# A nanobody against Lgg-1: recognition residue by residue

The target, the autophagy protein Lgg-1: MKWVYKEENNFEKRKAEGDKIRRKYPDRIPVIVEKAPKSRLRDLDKKKYLVPSDLTVGQFYFLIRKRIHLRPEDALFFFVNNVIPQTMTTMGQLYQDHHEEDLFLYIAYSDESVYGA

The starting nanobody (VHH): EVQLVESGGGLVQPGGSLTLSCAASGFTSSLNTMAWYRQAPGKKRELVAGITSGGRTLYMDSVKGRFTISRDNAKNSVYLQMNSLRAEDTAVYYCATYQFKKDGIASWDDVKDLWGQGTLVTVSS

The two are predicted to dock like this:
């Protein structure tokens, strides 16, 4: 199982939360952010995030590094649908292309460049 | 600190019109979605209408075509034009917004909602 959020919440519950969040915060992108199962990185203290639509992947990368206390030499990779997104892509573009039916965008992070290897 | 002040509530007959206003003060760095909620006696507070900083609107189904939300970003104000009022529109109306952390991301469990004091709308003969 790849996502703790999906294991803890069935689809009906996730869709209801997604509908509520999209209605309440229509100018923000709801993202589920989880550590890849095999990664040795620090877990985030929260998995449910609202981000600006115009925030780039590169900017989001920097914010996540700070939250998990990575040093500059430490590796970090993001995966959306098992593919590393381009740094210039915005969260809004990722959401439009990759949100799931529950209305969330799912992003995994890892210290390795291959998801789930 | 952002403060929200509603005005424009009052008593109106069915079929009448009313304009609610909400002025936000202390807003200095980012424009967020602003919204109107209402709470009728014995009922939960419900979202009536919202408007993003870019002007994109949303409405609950029961008010579509009768209510119009608008905003003036220069004045940090949001307005609700209410037409064709009905008895079931009687409620206290609240202006609302929210704040995010400085870096622009937050868990939605930790977002701080901001509310005005409310303005009463009574629709009665």
């Amino acid at each position: 199982m790849k996502w703790v959020y999906k294991e803890e919440n069935n689809f009906e519950k996730r869709k209801a939360e997604g509908d509520k969040i999209r209605r309440k915060y229509p100018d923000r992108i709801p993202v589920i952010v989880e550590k890849a199962p095999k990664s040795r990185l620090r877990d985030l203290d929260k998995k449910k995030y609202l981000v600006p639509s115009d925030l780039t992947v590169g900017q989001f990368y920097f914010l996540i590094r700070k939250r998990i206390h990575l040093r500059p030499e430490d590796a970090l990779f993001f995966f959306v649908n098992n593919v590393i997104p381009q740094t210039m892509t915005t969260m809004g573009q990722l959401y439009q292309d990759h949100h799931e039916e529950d209305l969330f965008l799912y992003i995994a992070y890892s210290d390795e460049s291959v998801y789930g290897a | 600190e952002v403060q929200l002040v509603e005005s424009g509530g009052g008593l109106v007959q069915p079929g009448g019109s009313l304009t609610l206003s909400c002025a936000a003060s202390g807003f200095t760095s980012s424009l967020n979605t602003m919204a109107w909620y209402r709470q009728a006696p014995g009922k939960k507070r419900e979202l009536v209408a919202g408007i993003t900083s870019g002007g994109r609107t949303l409405y609950m189904d029961s008010v579509k075509g009768r209510f119009t939300i608008s905003r003036d970003n220069a004045k940090n104000s949001v307005y609700l034009q209410m037409n064709s009022l009905r008895a079931e529109d009687t409620a206290v109306y609240y202006c609302a917004t929210y704040q995010f952390k400085k870096d622009g991301i937050a868990s939605w469990d930790d977002v701080k909602d901001l509310w005005g004091q409310g303005t009463l709308v009574t629709v009665s003969s």

Residues are numbered sequentially along each chain, without an antibody numbering scheme. All structures and binding outcomes here were predicted by computer, and none was measured.

The site combined a hydrophobic surface with a largely basic rim. From the binder's CDR3 loop, Trp108 lay among target residues including Ile21, Pro30, Leu50 and Phe104, and Ile105 rested against the target's Val51, Leu63 and Arg67. Between them, binder Ala106 paired its backbone with that of target Leu50. Alongside, the target's Arg23 to Arg28 stretch, a helix end running into a loop, met all three CDRs and the framework. This design was the first lead.

## CDR3 and the basic rim

Round 1 introduced Asp113Phe, and predicted binding was weaker. In CDR3, the aspartate had formed a salt bridge with target Lys24 and a hydrogen bond with target Tyr25. Phenylalanine lay against both instead, while binder Asn32 lost its hydrogen bond to target Arg28. In this setting, the new packing apparently did not repay the lost polar bonds.

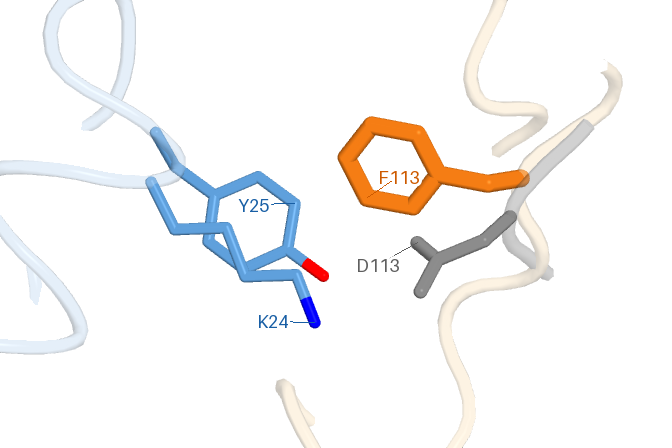
Asp113Phe beside target Lys24 and Tyr25, with the old side chain in gray, the new one in orange and target residues in blue. In every panel, a dashed line is a polar contact in that particular model; the discussion ignores those that don't recur across predictions.

Gly104Ser, in round 2, left predicted binding essentially unchanged. This CDR3 position held target Arg28 through its backbone, a bond that serine preserved while also touching target Pro52. Nearby, binder Ile105 reached target Phe60 and binder Asp103 left target Leu63. The exchanges seemed to balance, and the change was not kept.

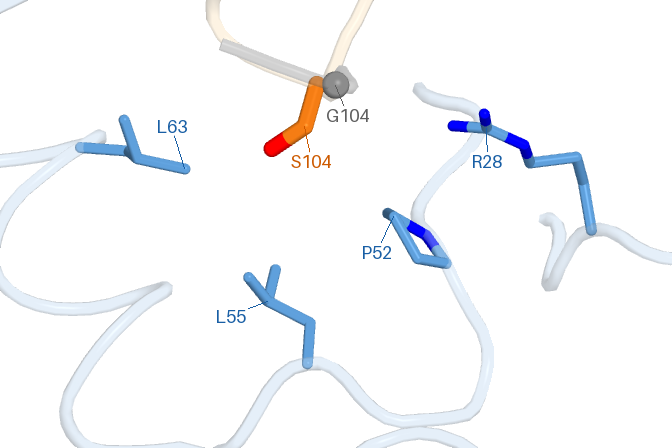
Gly104Ser with target Arg28, Pro52, Leu55 and Leu63.

Round 3 combined Asn32His + Phe100Arg + Lys101Met + Gly104Arg and gave far weaker predicted binding. Asn32 of CDR1 and Phe100 and Gly104 of CDR3 had all engaged target Arg28, with binder Lys101 near target Arg67. The variant could not be placed reliably on the target, so its contacts were unknown. Added arginines might have been repelled by the basic rim, but no single change could be blamed.

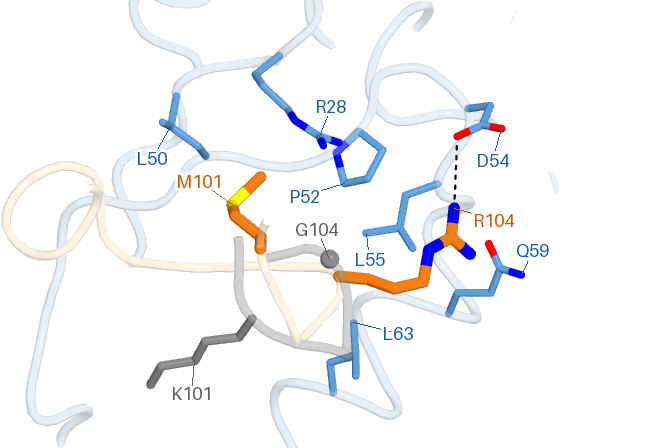
Gly104Arg and Lys101Met, with target residues including Arg28, Leu50, Asp54 and Leu63.

With Lys101Asp + Asp103Tyr in round 4, predicted binding stayed about level. The pair removed both a likely repulsion and a salt bridge at target Arg67: binder Asp101 found no lasting partner, and Tyr103 only grazed target Pro52. Elsewhere, hydrogen bonds to target Asp27 and Arg28 appeared, and the salt bridge to target Lys24 disappeared. Gains and losses may have cancelled, and the current lead remained.

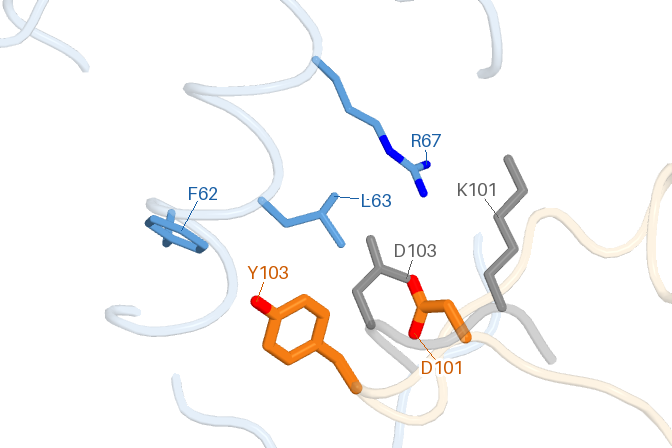
Asp103Tyr and Lys101Asp with target Phe62, Leu63 and Arg67.

Round 5, Thr52His + Asp113Ala, weakened predicted binding sharply. In CDR2, histidine kept threonine's contact with target Asp27 and added a hydrogen bond to it. Alanine, short and uncharged, gave up the bonds to target Lys24 and Tyr25. That loss was a plausible cause, although a cost from the bulkier histidine could not be excluded.

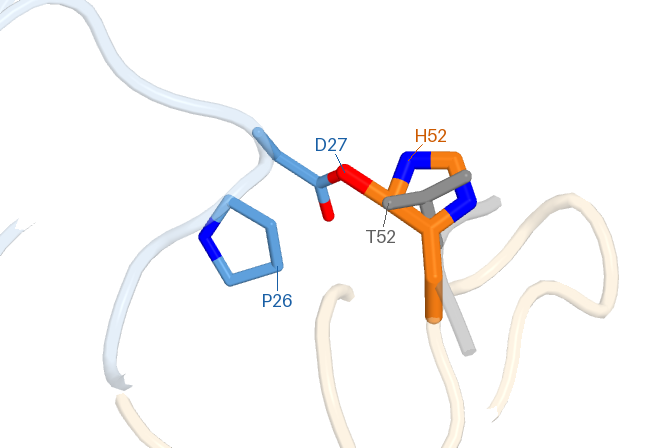
Thr52His beside target Pro26 and Asp27.

Asp113Pro came alone in round 6, and predicted binding was weaker than for the current lead. Proline made no persistent contact where aspartate had held target Lys24 and Tyr25. Leaving those residues without this partner probably cost something, and proline may also have constrained the binder's backbone.

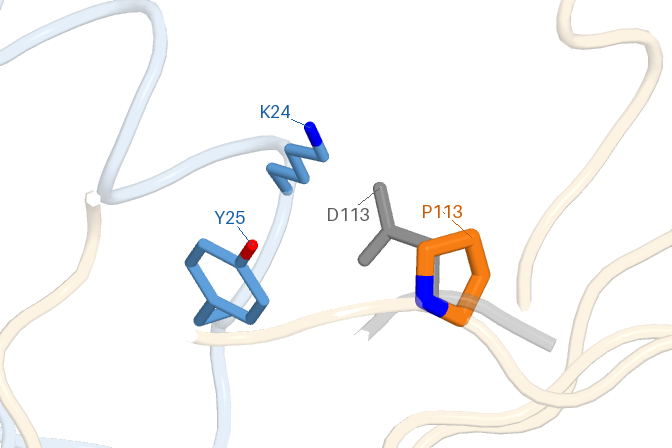
Asp113Pro with target Lys24 and Tyr25.

In round 7, Lys101Phe led to weaker predicted binding. It removed a positive charge from the vicinity of target Arg67, which might have been expected to help, but the ring settled on nothing in the target. The contacts did not explain the decline. The starting design was still the current lead.

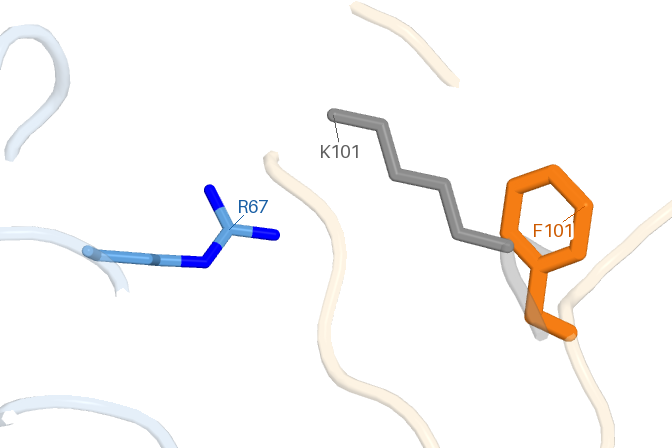
Lys101Phe with target Arg67.

Round 8 brought Gln99Leu + Phe100Ile + Gly104Ser + Ala106Val, all in CDR3, and predicted binding became stronger. Phe100 had lain against target Arg28 and Leu50, whereas the smaller isoleucine met Tyr25 and Arg28. Binder Ser104 and Val106 kept their backbone bonds, and position 99 still lacked a stable contact. The backbone of binder Lys101 gained a bond to target Arg28 and binder Ile105 reached target Phe60, while binder Asn32 and Asp103 lost their polar bonds to the target.

Valine favors extended backbones and may have supported the pairing with target Leu50, but the credit belonged to the set. All four changes entered the current lead.

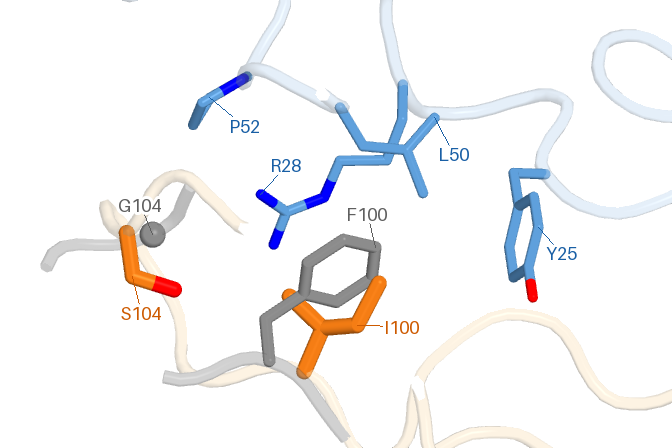
Phe100Ile and Gly104Ser with target Tyr25, Arg28, Leu50 and Pro52.

## CDR1 and the surface facing target Asp27

Ser29Phe, in round 9, strengthened predicted binding and was carried forward. Neither serine nor phenylalanine at this CDR1 position touched the target consistently. The only added contact lay elsewhere, between binder Leu58 and target Arg23. An indirect effect on loop shape or docking was possible, but the contacts offered no direct explanation.

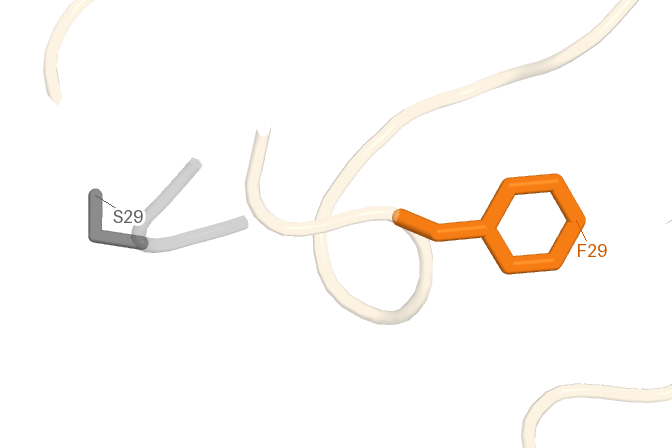
Ser29Phe, with the old binder laid onto the new pose and no target residue near enough to be drawn.

Round 10 paired Thr52Val + Tyr98Phe, and predicted binding was much weaker. Each change removed a hydroxyl while roughly preserving shape. Valine in CDR2 still rested on target Pro26. Phenylalanine in CDR3 lay against target Lys24 and Tyr25 but could not make tyrosine's hydrogen bond to target Asp27. Depriving that carboxylate of a donor was the likeliest cause, though neither change was tested alone.

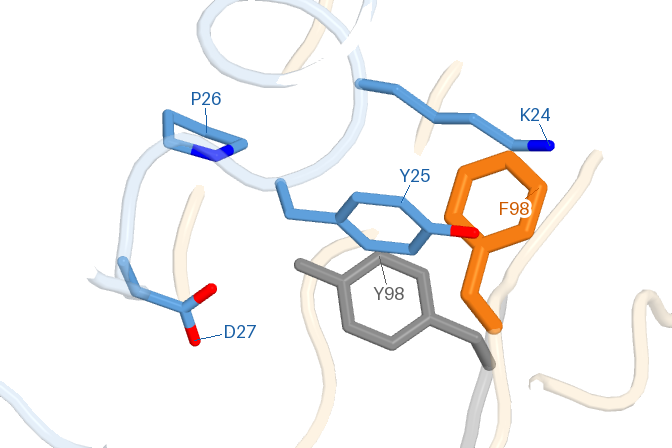
Tyr98Phe with target Lys24, Tyr25, Pro26 and Asp27.

## The flanks of the CDR3 anchor

Asp103Phe + Asp113Phe, in round 11, gave stronger predicted binding and became the current lead. By then binder Asp103 sat near the like-charged target Asp54. Phenylalanine removed that charge and lightly brushed target Leu55, Gln59 and Leu63. Binder position 113 traded its salt bridge with target Lys24 for packing against Lys24 and Tyr25, and binder Val106 gained packing against target Leu50.

Asp113Phe alone had been unfavorable in round 1. Either the change at 103 outweighed it, or the aspartate had become cheaper to replace, having already lost its hydrogen bond to target Tyr25.

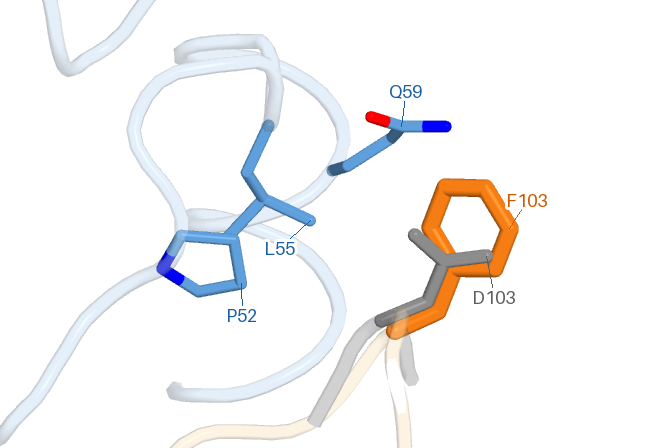
Asp103Phe with target Pro52, Leu55 and Gln59.

Round 12 made the change Lys102Arg, with no appreciable effect on predicted binding. Lysine had only skimmed target Arg28, Pro52 and Asp54, and arginine skimmed the first two. So peripheral a position apparently did not distinguish between long cationic side chains, and lysine stayed.

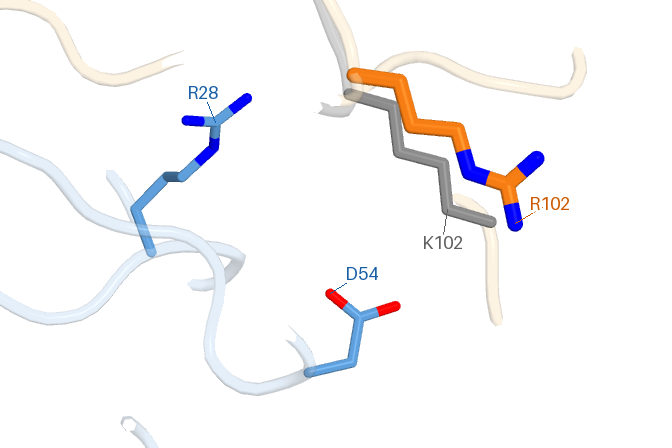
Lys102Arg with target Arg28 and Asp54.

After Ser104Leu + Val111Ile in round 13, predicted binding was far weaker. Both positions kept their contacts, 104 through its backbone to target Arg28 and 111 against target Tyr25. However, binder Tyr98 no longer packed against target Asp27, nor binder Val106 against target Leu50. Added bulk may have disturbed the seating of CDR3, though these small shifts hardly accounted for so large a drop.

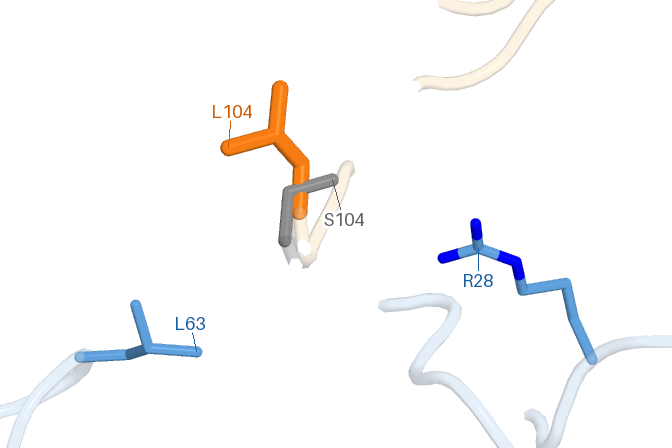
Ser104Leu with target Arg28 and Leu63.

Round 14 tried Ser104Tyr, and predicted binding was about the same as for the current lead, which kept serine. The backbone bond to target Arg28 persisted, and binder Ile100 gained one to the same residue. Since a large ring was tolerated here, size at 104 alone seemed an unlikely explanation for round 13. Leucine's branching, Val111Ile or their combination remained candidates.

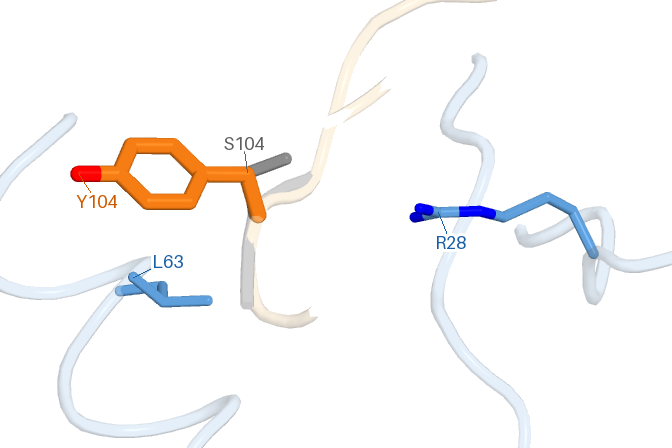
Ser104Tyr with target Arg28 and Leu63.

## CDR2 and target Pro26

In round 15, Arg56Lys + Leu58Phe made predicted binding much weaker. Binder Arg56 had donated a hydrogen bond to the backbone of target Pro26, which the shorter lysine did not maintain. Phenylalanine lay on that proline as leucine had, but binder Thr33 and Thr52 lost contact with it, and framework Leu47 left target Arg23. The missing bond, the larger ring or both may have loosened the whole patch.

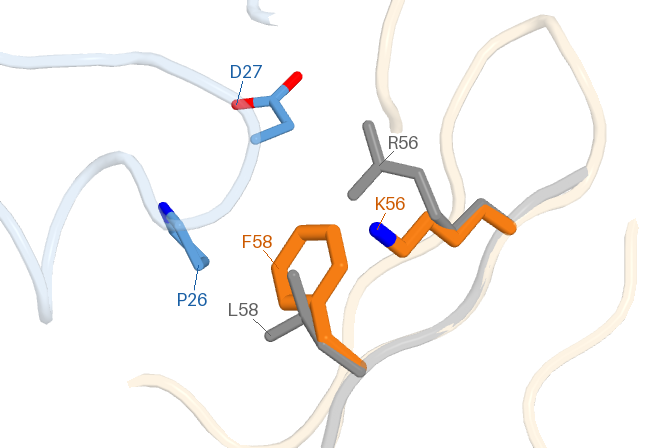
Leu58Phe and Arg56Lys with target Pro26 and Asp27, the old binder laid onto the new pose.

## The interface as a whole

The best design was the lead from round 11, carrying Ser29Phe + Gln99Leu + Phe100Ile + Asp103Phe + Gly104Ser + Ala106Val + Asp113Phe. Its predicted binding was far stronger than at the start, and its interface was modelled with confidence.

Its sequence: EVQLVESGGGLVQPGGSLTLSCAASGFTFSLNTMAWYRQAPGKKRELVAGITSGGRTLYMDSVKGRFTISRDNAKNSVYLQMNSLRAEDTAVYYCATYLIKKFSIVSWDDVKFLWGQGTLVTVSS

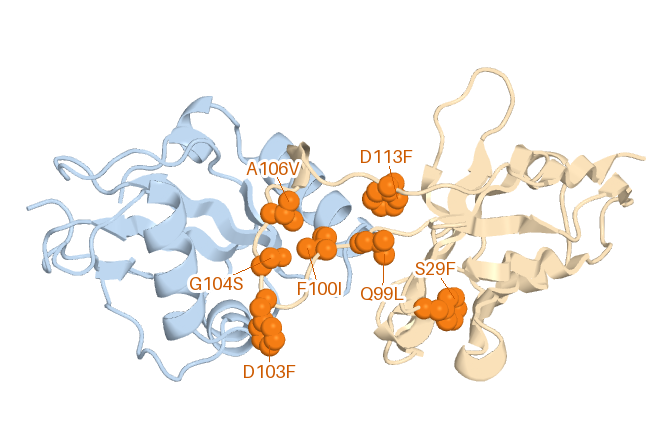
The final complex, with the target in pale blue, the binder in pale orange and side chains that differ from the start as orange spheres.

The predictions favored a binder whose CDR3 laid aromatic Trp108 and aliphatic Ile105 on the hydrophobic surface, bonded through its backbone to target Leu50 and Arg28, and offered Asp110 to target Lys46. Those three binder side chains were never varied, so their importance was inferred from contacts alone. Around them, hydrophobic residues were favored at binder position 29, at 99, 100 and 106 together with Ser104, and at 103 and 113 as a pair. Position 102 accepted lysine or arginine, and 104 accepted glycine, serine or tyrosine.

Facing target Pro26 and Asp27, the predictions favored keeping the binder's hydrogen-bond donors Tyr98 and Arg56, along with Thr52 and Leu58. Changes to avoid were combinations that removed those donors or crowded arginines near target Arg28, the pairing of Leu104 with Ile111, phenylalanine at 101, and any residue at 113 that offered target Lys24 and Tyr25 neither polar bonds nor packing.